The target is a DUF4258 domain-containing protein from Candidatus Thorarchaeota: MIIFTKHALERMKQRAITRDEVIQVLSTSKERMTDSLGHSSAQMDSNGKILRVFFVEQDGNIVVITAYRTSKIKYRKT

The starting binder is a nanobody, numbered sequentially along its chain: EVQLLESGGGLVQPGGSLRLSCAASGRTFSIIVMAWFRQAPGKERELVSEIFSDGDTEYADSVKGRFTISRDNSKNTLYLQMNSLKPEDTAVYYCNAFSLEGLLEPYYWGQGTLVTVSS

A model of the two together, with the target as the first chain:
């Protein structure tokens, strides 16, 4: 189950990112990372930028913390 | 519970630089995102910059290239380096931390530090 925090919804509204876009990233992305604190990110190309989703997993749920678009080259593996 | 203590605000001339600090104490391991907000007189509080637990950062367009957010995890301190300051950067700057504590999503705020950019 995917849960959107109030923080995530506020940032998504400011950045014009829809819930459907975030769900698409979480369900189809093959580019995922998890740090030593259990904080995870997933990303996909979207409209010439990279859409990144920052989340944690709690009790079998994906809890979305924020999402943002970036052109930063470090997120492009090729 | 997290306590945030800001410092480093002051009066500076246009083109000058200032470094804000925000010392975090308490249960700092629950913090997922830290950020700087600012509020100018008569305006709504706006996001300036944020830093995520993986070290990635985002900036408001109005400050991109001039401001740098960073964090020193050994000191639990958030920084904002502000270069090439403009009169429109005048505001009270607030440190903000977002935590996830079970089902609770608490925000913690500092008291704010005033930055005035004036000739």
């Amino acid at each position: 189950m995917i849960i959107f925090t109030k923080h995530a919804l506020e940032r998504m509204k400011q950045r014009a990112i829809t819930r459907d876009e975030v769900i698409q990233v979480l369900s189809t992305s093959k580019e995922r990372m998890t740090d030593s604190l259990g904080h995870s990110s997933a990303q996909m190309d979207s409209n010439g930028k990279i859409l990144r989703v920052f989340f944690v997993e709690q009790d079998g749920n994906i809890v979305v913390i924020t999402a943002y678009r970036t052109s930063k080259i470090k997120y492009r593996k090729t | 519970e997290v306590q945030l203590l800001e410092s480093g605000g002051g009066l500076v001339q246009p083109g000058g630089s200032l470094r804000l600090s925000c010392a975090a104490s308490g249960r700092t391991f629950s913090i997922i995102v830290m950020a700087w907000f600012r509020q100018a007189p008569g305006k709504e509080r706006e996001l300036v910059s944020e830093i995520f637990s993986d070290g990635d950062t985002e900036y408001a367009d109005s400050v991109k290239g001039r401001f740098t957010i960073s964090r020193d995890n050994s000191k639990n301190t958030l920084y904002l380096q502000m270069n090439s300051l403009k009169p429109e950067d005048t505001a009270v700057y607030y440190c903000n931390a977002f935590s996830l504590e079970g089902l609770l999503e608490p925000y913690y705020w500092g008291q704010g530090t005033l930055v005035t950019v004036s000739s």

The site spans helix and strand. On the target, the helical part presents K6, H7, R11 and R15, with T5 in an adjoining loop, while the strands present H39, R52, F54, Q58, V63, I65, T66 and Y68. The binder meets this basic, aromatic and aliphatic surface with all three CDRs and framework residue L47. Every structure and every change in binding described here comes from calculation, not experiment. Each mutant is built on the best design so far, the template, and compared with it.

The first mutant combines I31T in CDR1 with D56G in CDR2, and predicted binding is essentially unchanged. Either side chain at binder position 31 only grazes the target's H39. The binder's D56 hydrogen-bonds to target Y68 and Y75 and pairs with K72 and K74, all of which glycine gives up. These polar links may be worth little, perhaps because water competes for them. The template stays.

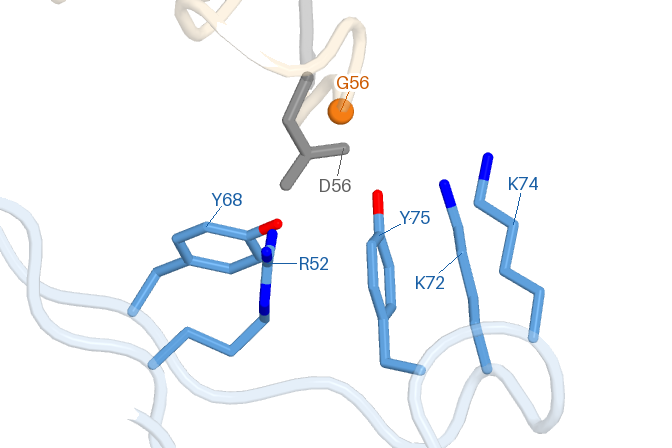
D56G near target Y68, K72, K74 and Y75, with the old side chain gray, the new one orange and target residues blue. In every panel, a dashed line is a polar contact in that particular model; some don't hold up in repeat predictions, and the text doesn't count them.

F98Y, in CDR3, leaves predicted affinity about level. Phenylalanine lies against the target's T5, H7 and I65, and tyrosine keeps H7 and I65. The ring does similar work with a hydroxyl attached, and the swap is not retained.

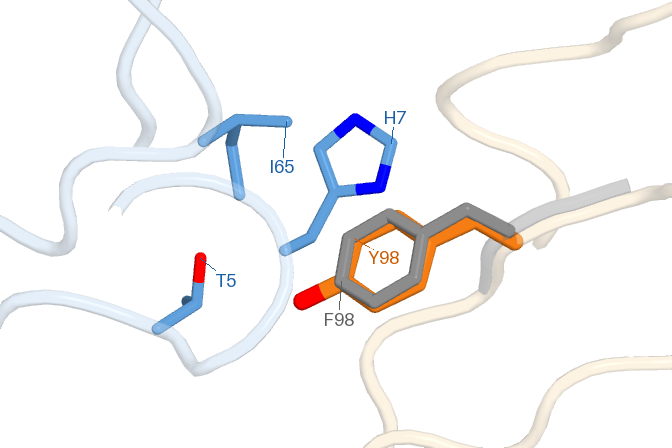
F98Y beside target T5, H7 and I65.

With E50Q and S53M, both in CDR2, the mutant ranks lower. In the template, binder E50 forms salt bridges with target R11 and R15, and S53 hydrogen-bonds to target H39. Glutamine removes the charge, and methionine replaces a small hydroxyl with a long nonpolar chain. Either could be costly, but the mutant cannot be placed reliably and the swaps cannot be separated.

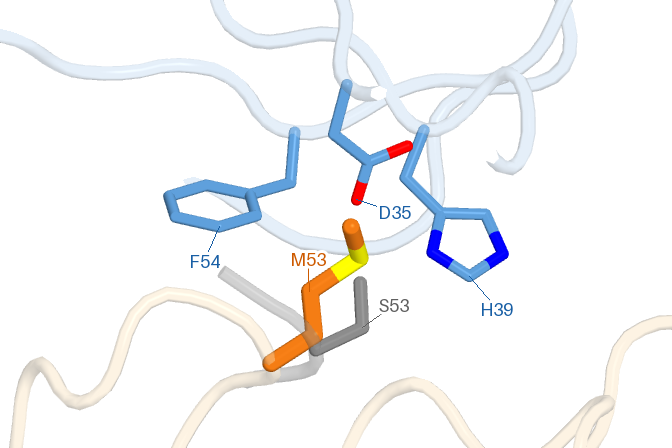
S53M with target D35, H39 and F54.

Pairing I32V in CDR1 with Y107A in CDR3 has a neutral predicted effect. The binder's I32 rests on target F54 and I65, whereas the shorter valine touches H39 and I65. Alanine loses the contact that Y107 makes with target H7. Together these trims appear tolerable, but the template stands.

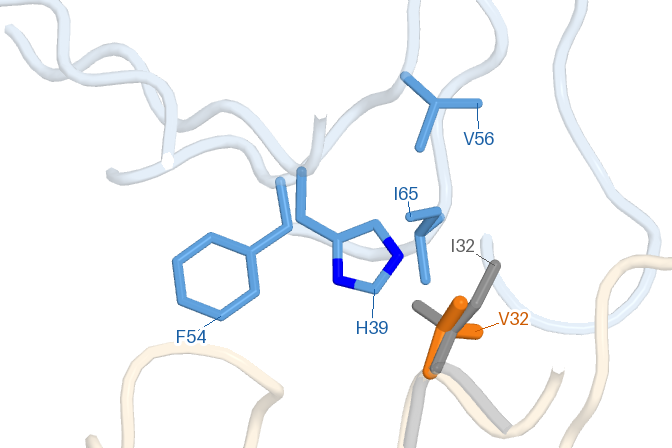
I32V among target H39, F54, V56 and I65.

After G102L in CDR3, the ranking hardly moves. The glycine only brushes the target's Q58. Leucine adds bulk and restricts the backbone, but the mutant's position on the target is uncertain, so no new contact can be claimed. Glycine stays.

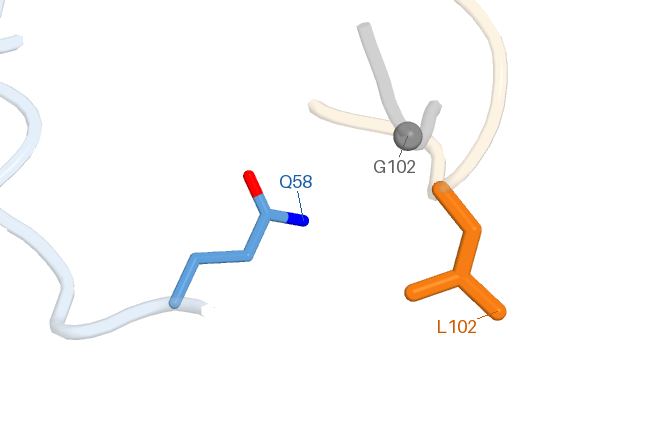
G102L near target Q58.

F52V in CDR2 and F98L in CDR3 together leave predicted binding much as it was. Binder F52 covers target F54, T66 and Y68, while valine reaches only F54. Leucine at 98 keeps only target H7. Meanwhile binder E105 draws closer to target K6 and hydrogen-bonds to the backbone of H7, which may offset the lost packing. Neither swap is carried forward.

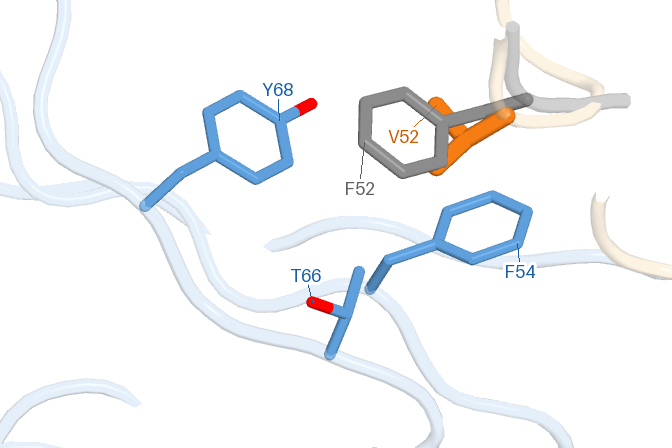
F52V facing target F54, T66 and Y68.

Predicted affinity is lower for E58H in CDR2 combined with F98N in CDR3. Binder E58 ordinarily leans on target Y68, and F98 on T5, H7 and I65. The mutant has no dependable placement. A small polar amide is a plausible misfit beside I65, since tyrosine and leucine are tolerated at 98, but the histidine may share the blame.

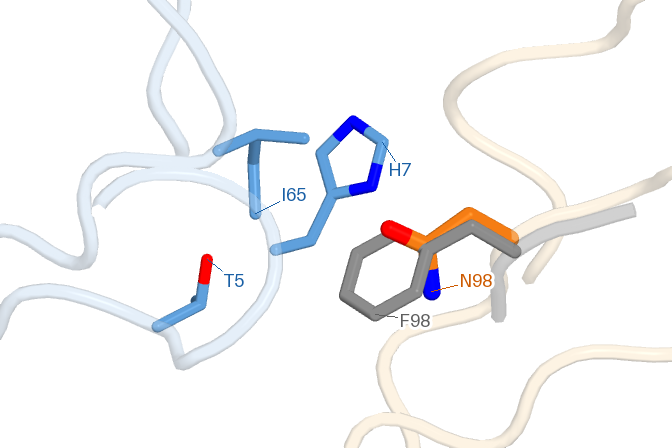
F98N with target T5, H7 and I65.

The next mutant carries D54Y in CDR2 and E105K in CDR3, and its predicted binding is reduced. Binder D54 pairs with target R52, while E105 lies along T5 and hydrogen-bonds to the backbone of K6. Tyrosine adds considerable bulk, and lysine would bring a positive charge toward a basic helix. With the binding geometry unresolved, both explanations remain conjecture.

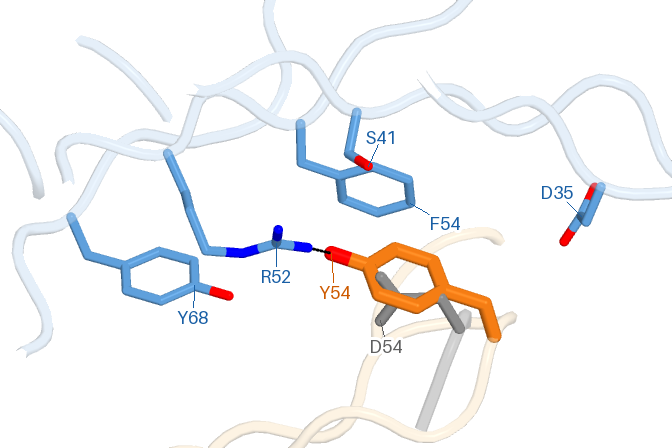
D54Y near target D35, S41, R52, F54 and Y68.

I32P in CDR1 with L100I in CDR3 ranks about level with the template. The original side chains meet the target's strands, I32 at F54 and I65, and L100 at Q58 and V63. Both replacements remain nonpolar, but the mutant's placement is too uncertain to show whether those contacts survive. The starting design is still the template.

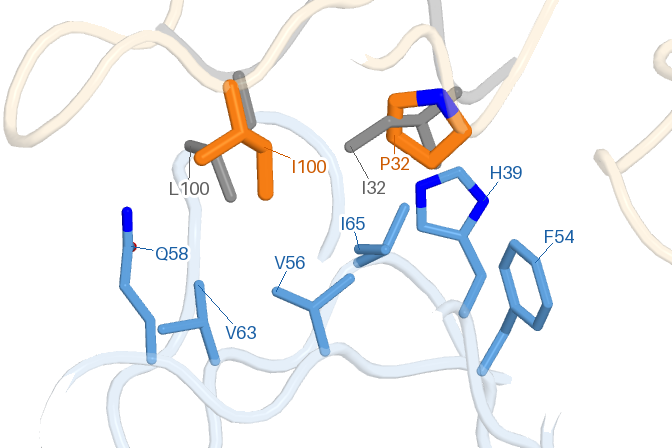
L100I and I32P with target H39, F54, V56, Q58, V63 and I65.

With F52L alone, in CDR2, the modelled interface improves. Leucine touches the same target residues as phenylalanine, namely F54, T66 and Y68, so the contacts alone do not explain the gain. It may fit this patch more comfortably than a rigid ring while reaching farther than valine. This mutant becomes the template.

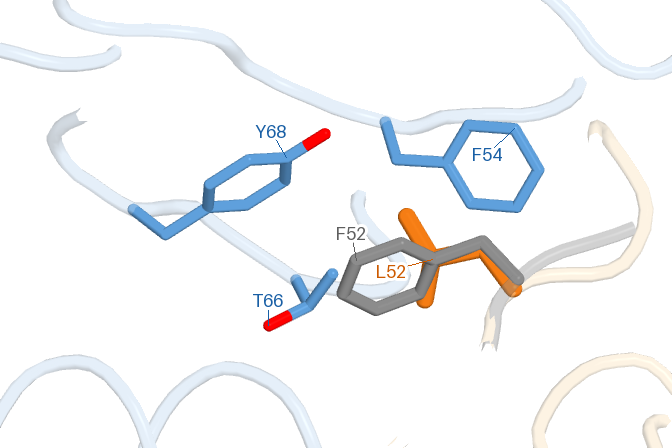
F52L against target F54, T66 and Y68.

Combining E58I in CDR2 with F98Y in CDR3 makes predicted affinity much higher. Isoleucine keeps the contact with target Y68 and also touches R15, offering a hydrocarbon surface to an aromatic ring in place of a charged group. Tyrosine at 98 holds target H7 and I65, as phenylalanine does, and binder E105 gains contacts with K6 and the backbone of H7. F98Y alone was neutral in the starting design, which points toward the isoleucine, although the swaps may cooperate. Both enter the template.

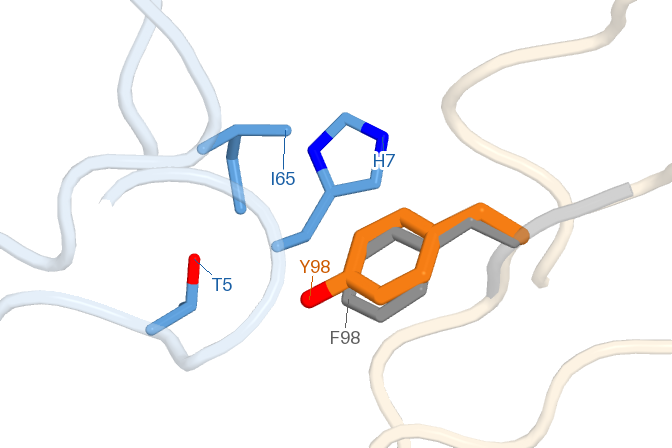
F98Y with target T5, H7 and I65.

For D54N in CDR2 together with E101R in CDR3, the predicted effect is positive. Asparagine gives up the salt bridge to target R52 but still rests against target F54, where a neutral amide may be easier to shield from water than a carboxylate. Neither side chain at binder position 101 touches the target consistently. The contacts do not explain the gain or divide the credit, and both swaps are kept.

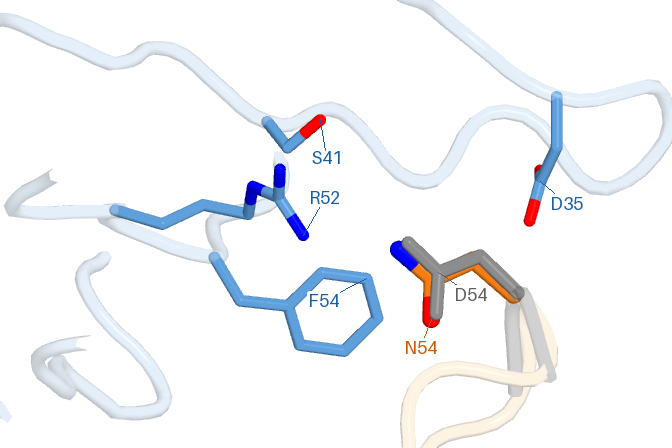
D54N beside target D35, S41, R52 and F54.

The modelled interface deteriorates sharply with I58L in CDR2 and L100P in CDR3. Leucine at 58 still meets target Y68. Binder L100 skims the target's T5, V56, Q58, V63 and I65, whereas proline skims only I65. Proline may distort CDR3 by constraining its backbone, though the altered branching at 58 could also matter. The template is retained.

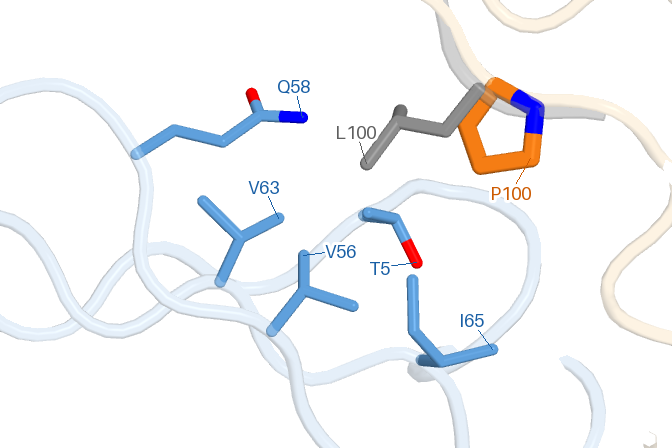
L100P near target T5, V56, Q58, V63 and I65.

E50Y, a single swap in CDR2, ranks far lower. Glutamate pairs with the target's R11 and R15, and tyrosine offers a bulky ring with no charge to match them. No reliable arrangement of the complex emerges. Taken with the earlier mutant containing E50Q, this suggests that the negative charge is important, and E50 stays.

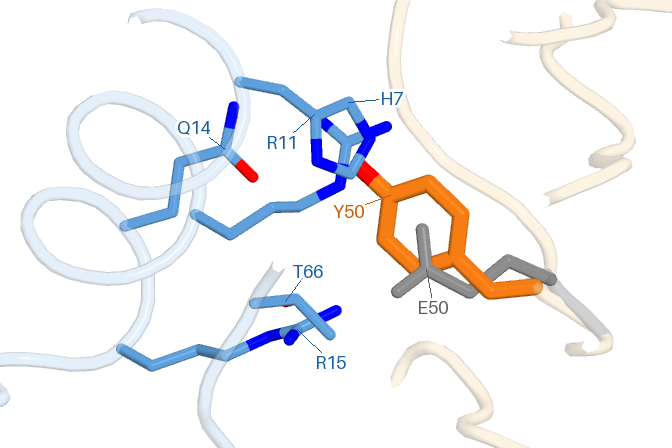
E50Y laid onto the template's pose, with target H7, R11, Q14, R15 and T66.

Predicted binding is improved by the CDR3 pair P106S and Y107W. Position 106 has no lasting contact with the target before or after, and tryptophan takes over the contact with target H7 using a broader ring. Nearby, the backbone of binder G102 now hydrogen-bonds to target Q58, and L103 settles on V63. Removing the proline may let the loop adjust, or the larger ring may reseat it. Both swaps join the template.

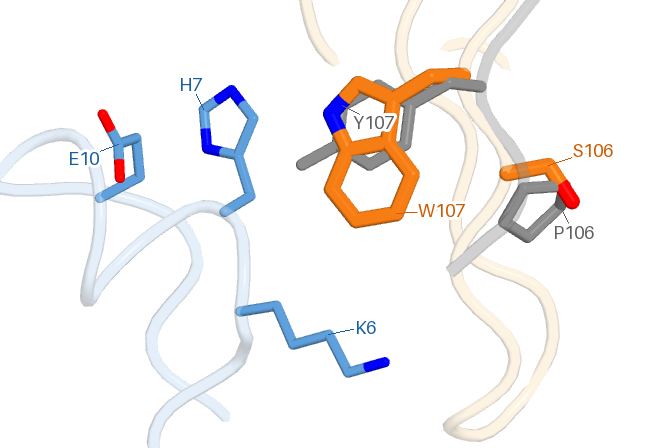
Y107W and P106S near target K6, H7 and E10.

N54D and I58E restore the original acids at these CDR2 positions, and predicted affinity is lower. Aspartate recovers its salt bridge with target R52, glutamate still touches Y68, and binder D56 regains links to target K72 and Y75. Extra polar contacts thus need not raise the ranking, possibly because charged groups pay heavily for shedding water. The template keeps N54 and I58.

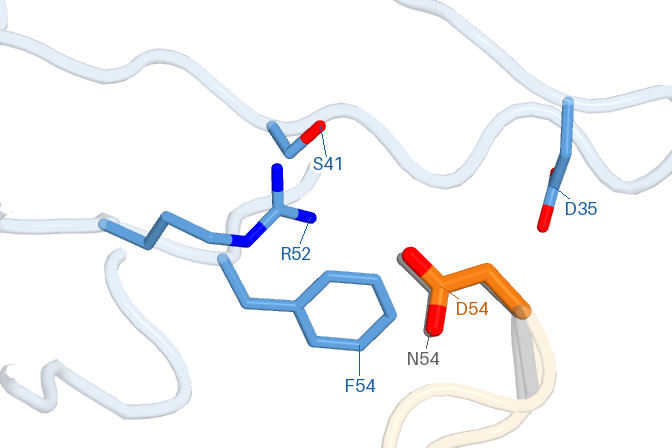
N54D with target D35, S41, R52 and F54.

On its own, I58S in CDR2 has a negative predicted effect. Serine forms a hydrogen bond with target R15 but loses the contact with Y68. This isolated swap suggests that nonpolar cover of that ring is worth more than the new bond, so isoleucine remains.

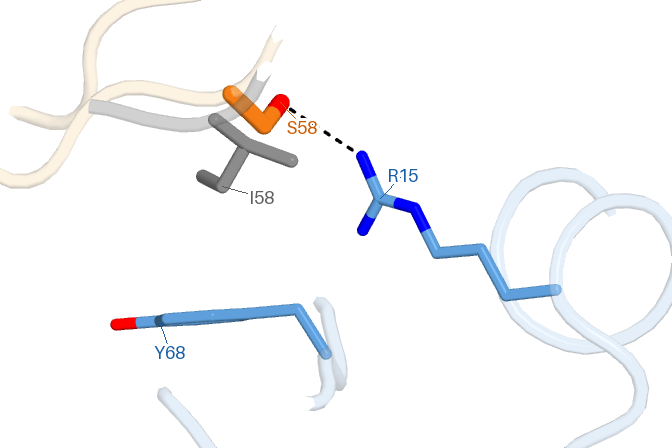
I58S with target R15 and Y68.

D56N, also in CDR2, leaves predicted binding about unchanged. Asparagine preserves the hydrogen bond to target Y68 but loses close packing with its ring and the salt bridge that D56 now makes with target R52. As with the earlier glycine, the charge here appears dispensable. The template is not replaced.

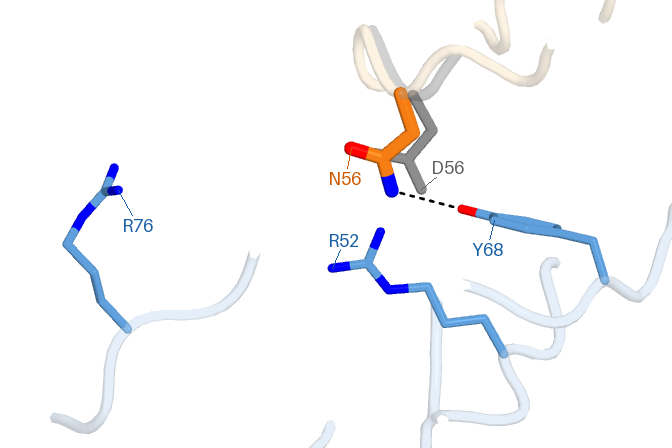
D56N near target R52, Y68 and R76.

The best design carries F52L, D54N, E58I, F98Y, E101R, P106S and Y107W. It ranks far higher than the start, and its interface is modelled with confidence. Its sequence is: EVQLLESGGGLVQPGGSLRLSCAASGRTFSIIVMAWFRQAPGKERELVSEILSNGDTIYADSVKGRFTISRDNSKNTLYLQMNSLKPEDTAVYYCNAYSLRGLLESWYWGQGTLVTVSS

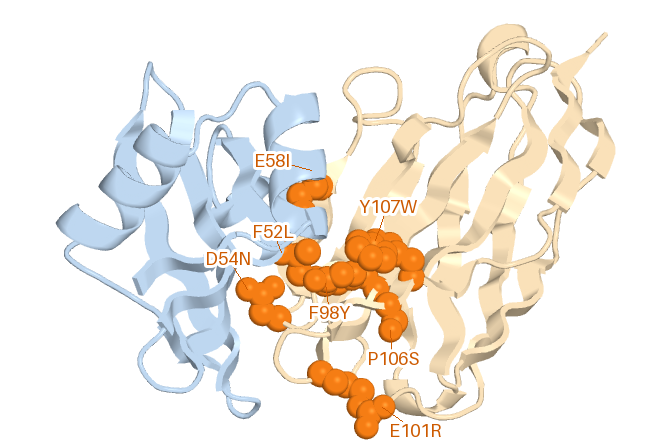
The whole final complex, with the target pale blue, the binder pale orange and side chains that differ from the start as orange spheres.

Against this target, the predictions favor a well-placed negative charge flanked by nonpolar packing. Binder position 50 should remain glutamate, facing the target's R11 and R15. Leucine at 52 and isoleucine at 58 suit the strand surface around target F54, T66 and Y68, with I32 reaching H39, F54 and I65. The best design also keeps a small hydroxyl at 53 for target H39 and a neutral amide at 54, although neither is tested alone.

In CDR3, the favored arrangement sets Y98 and W107 against target H7, E105 by the backbone of K6 and H7, and L103 on I3 and V63. R101 and S106 arrive in improved mutants but have no steady contact, and their own contributions are unknown. The clearest things to avoid are tyrosine at 50 and serine at 58. Proline at 100, asparagine at 98, lysine at 105, methionine at 53 and tyrosine at 54 are suspect, though each appears only alongside another swap. Salt bridges from binder positions 54 and 56 seem to add little to predicted binding and are a poor trade for nonpolar fit.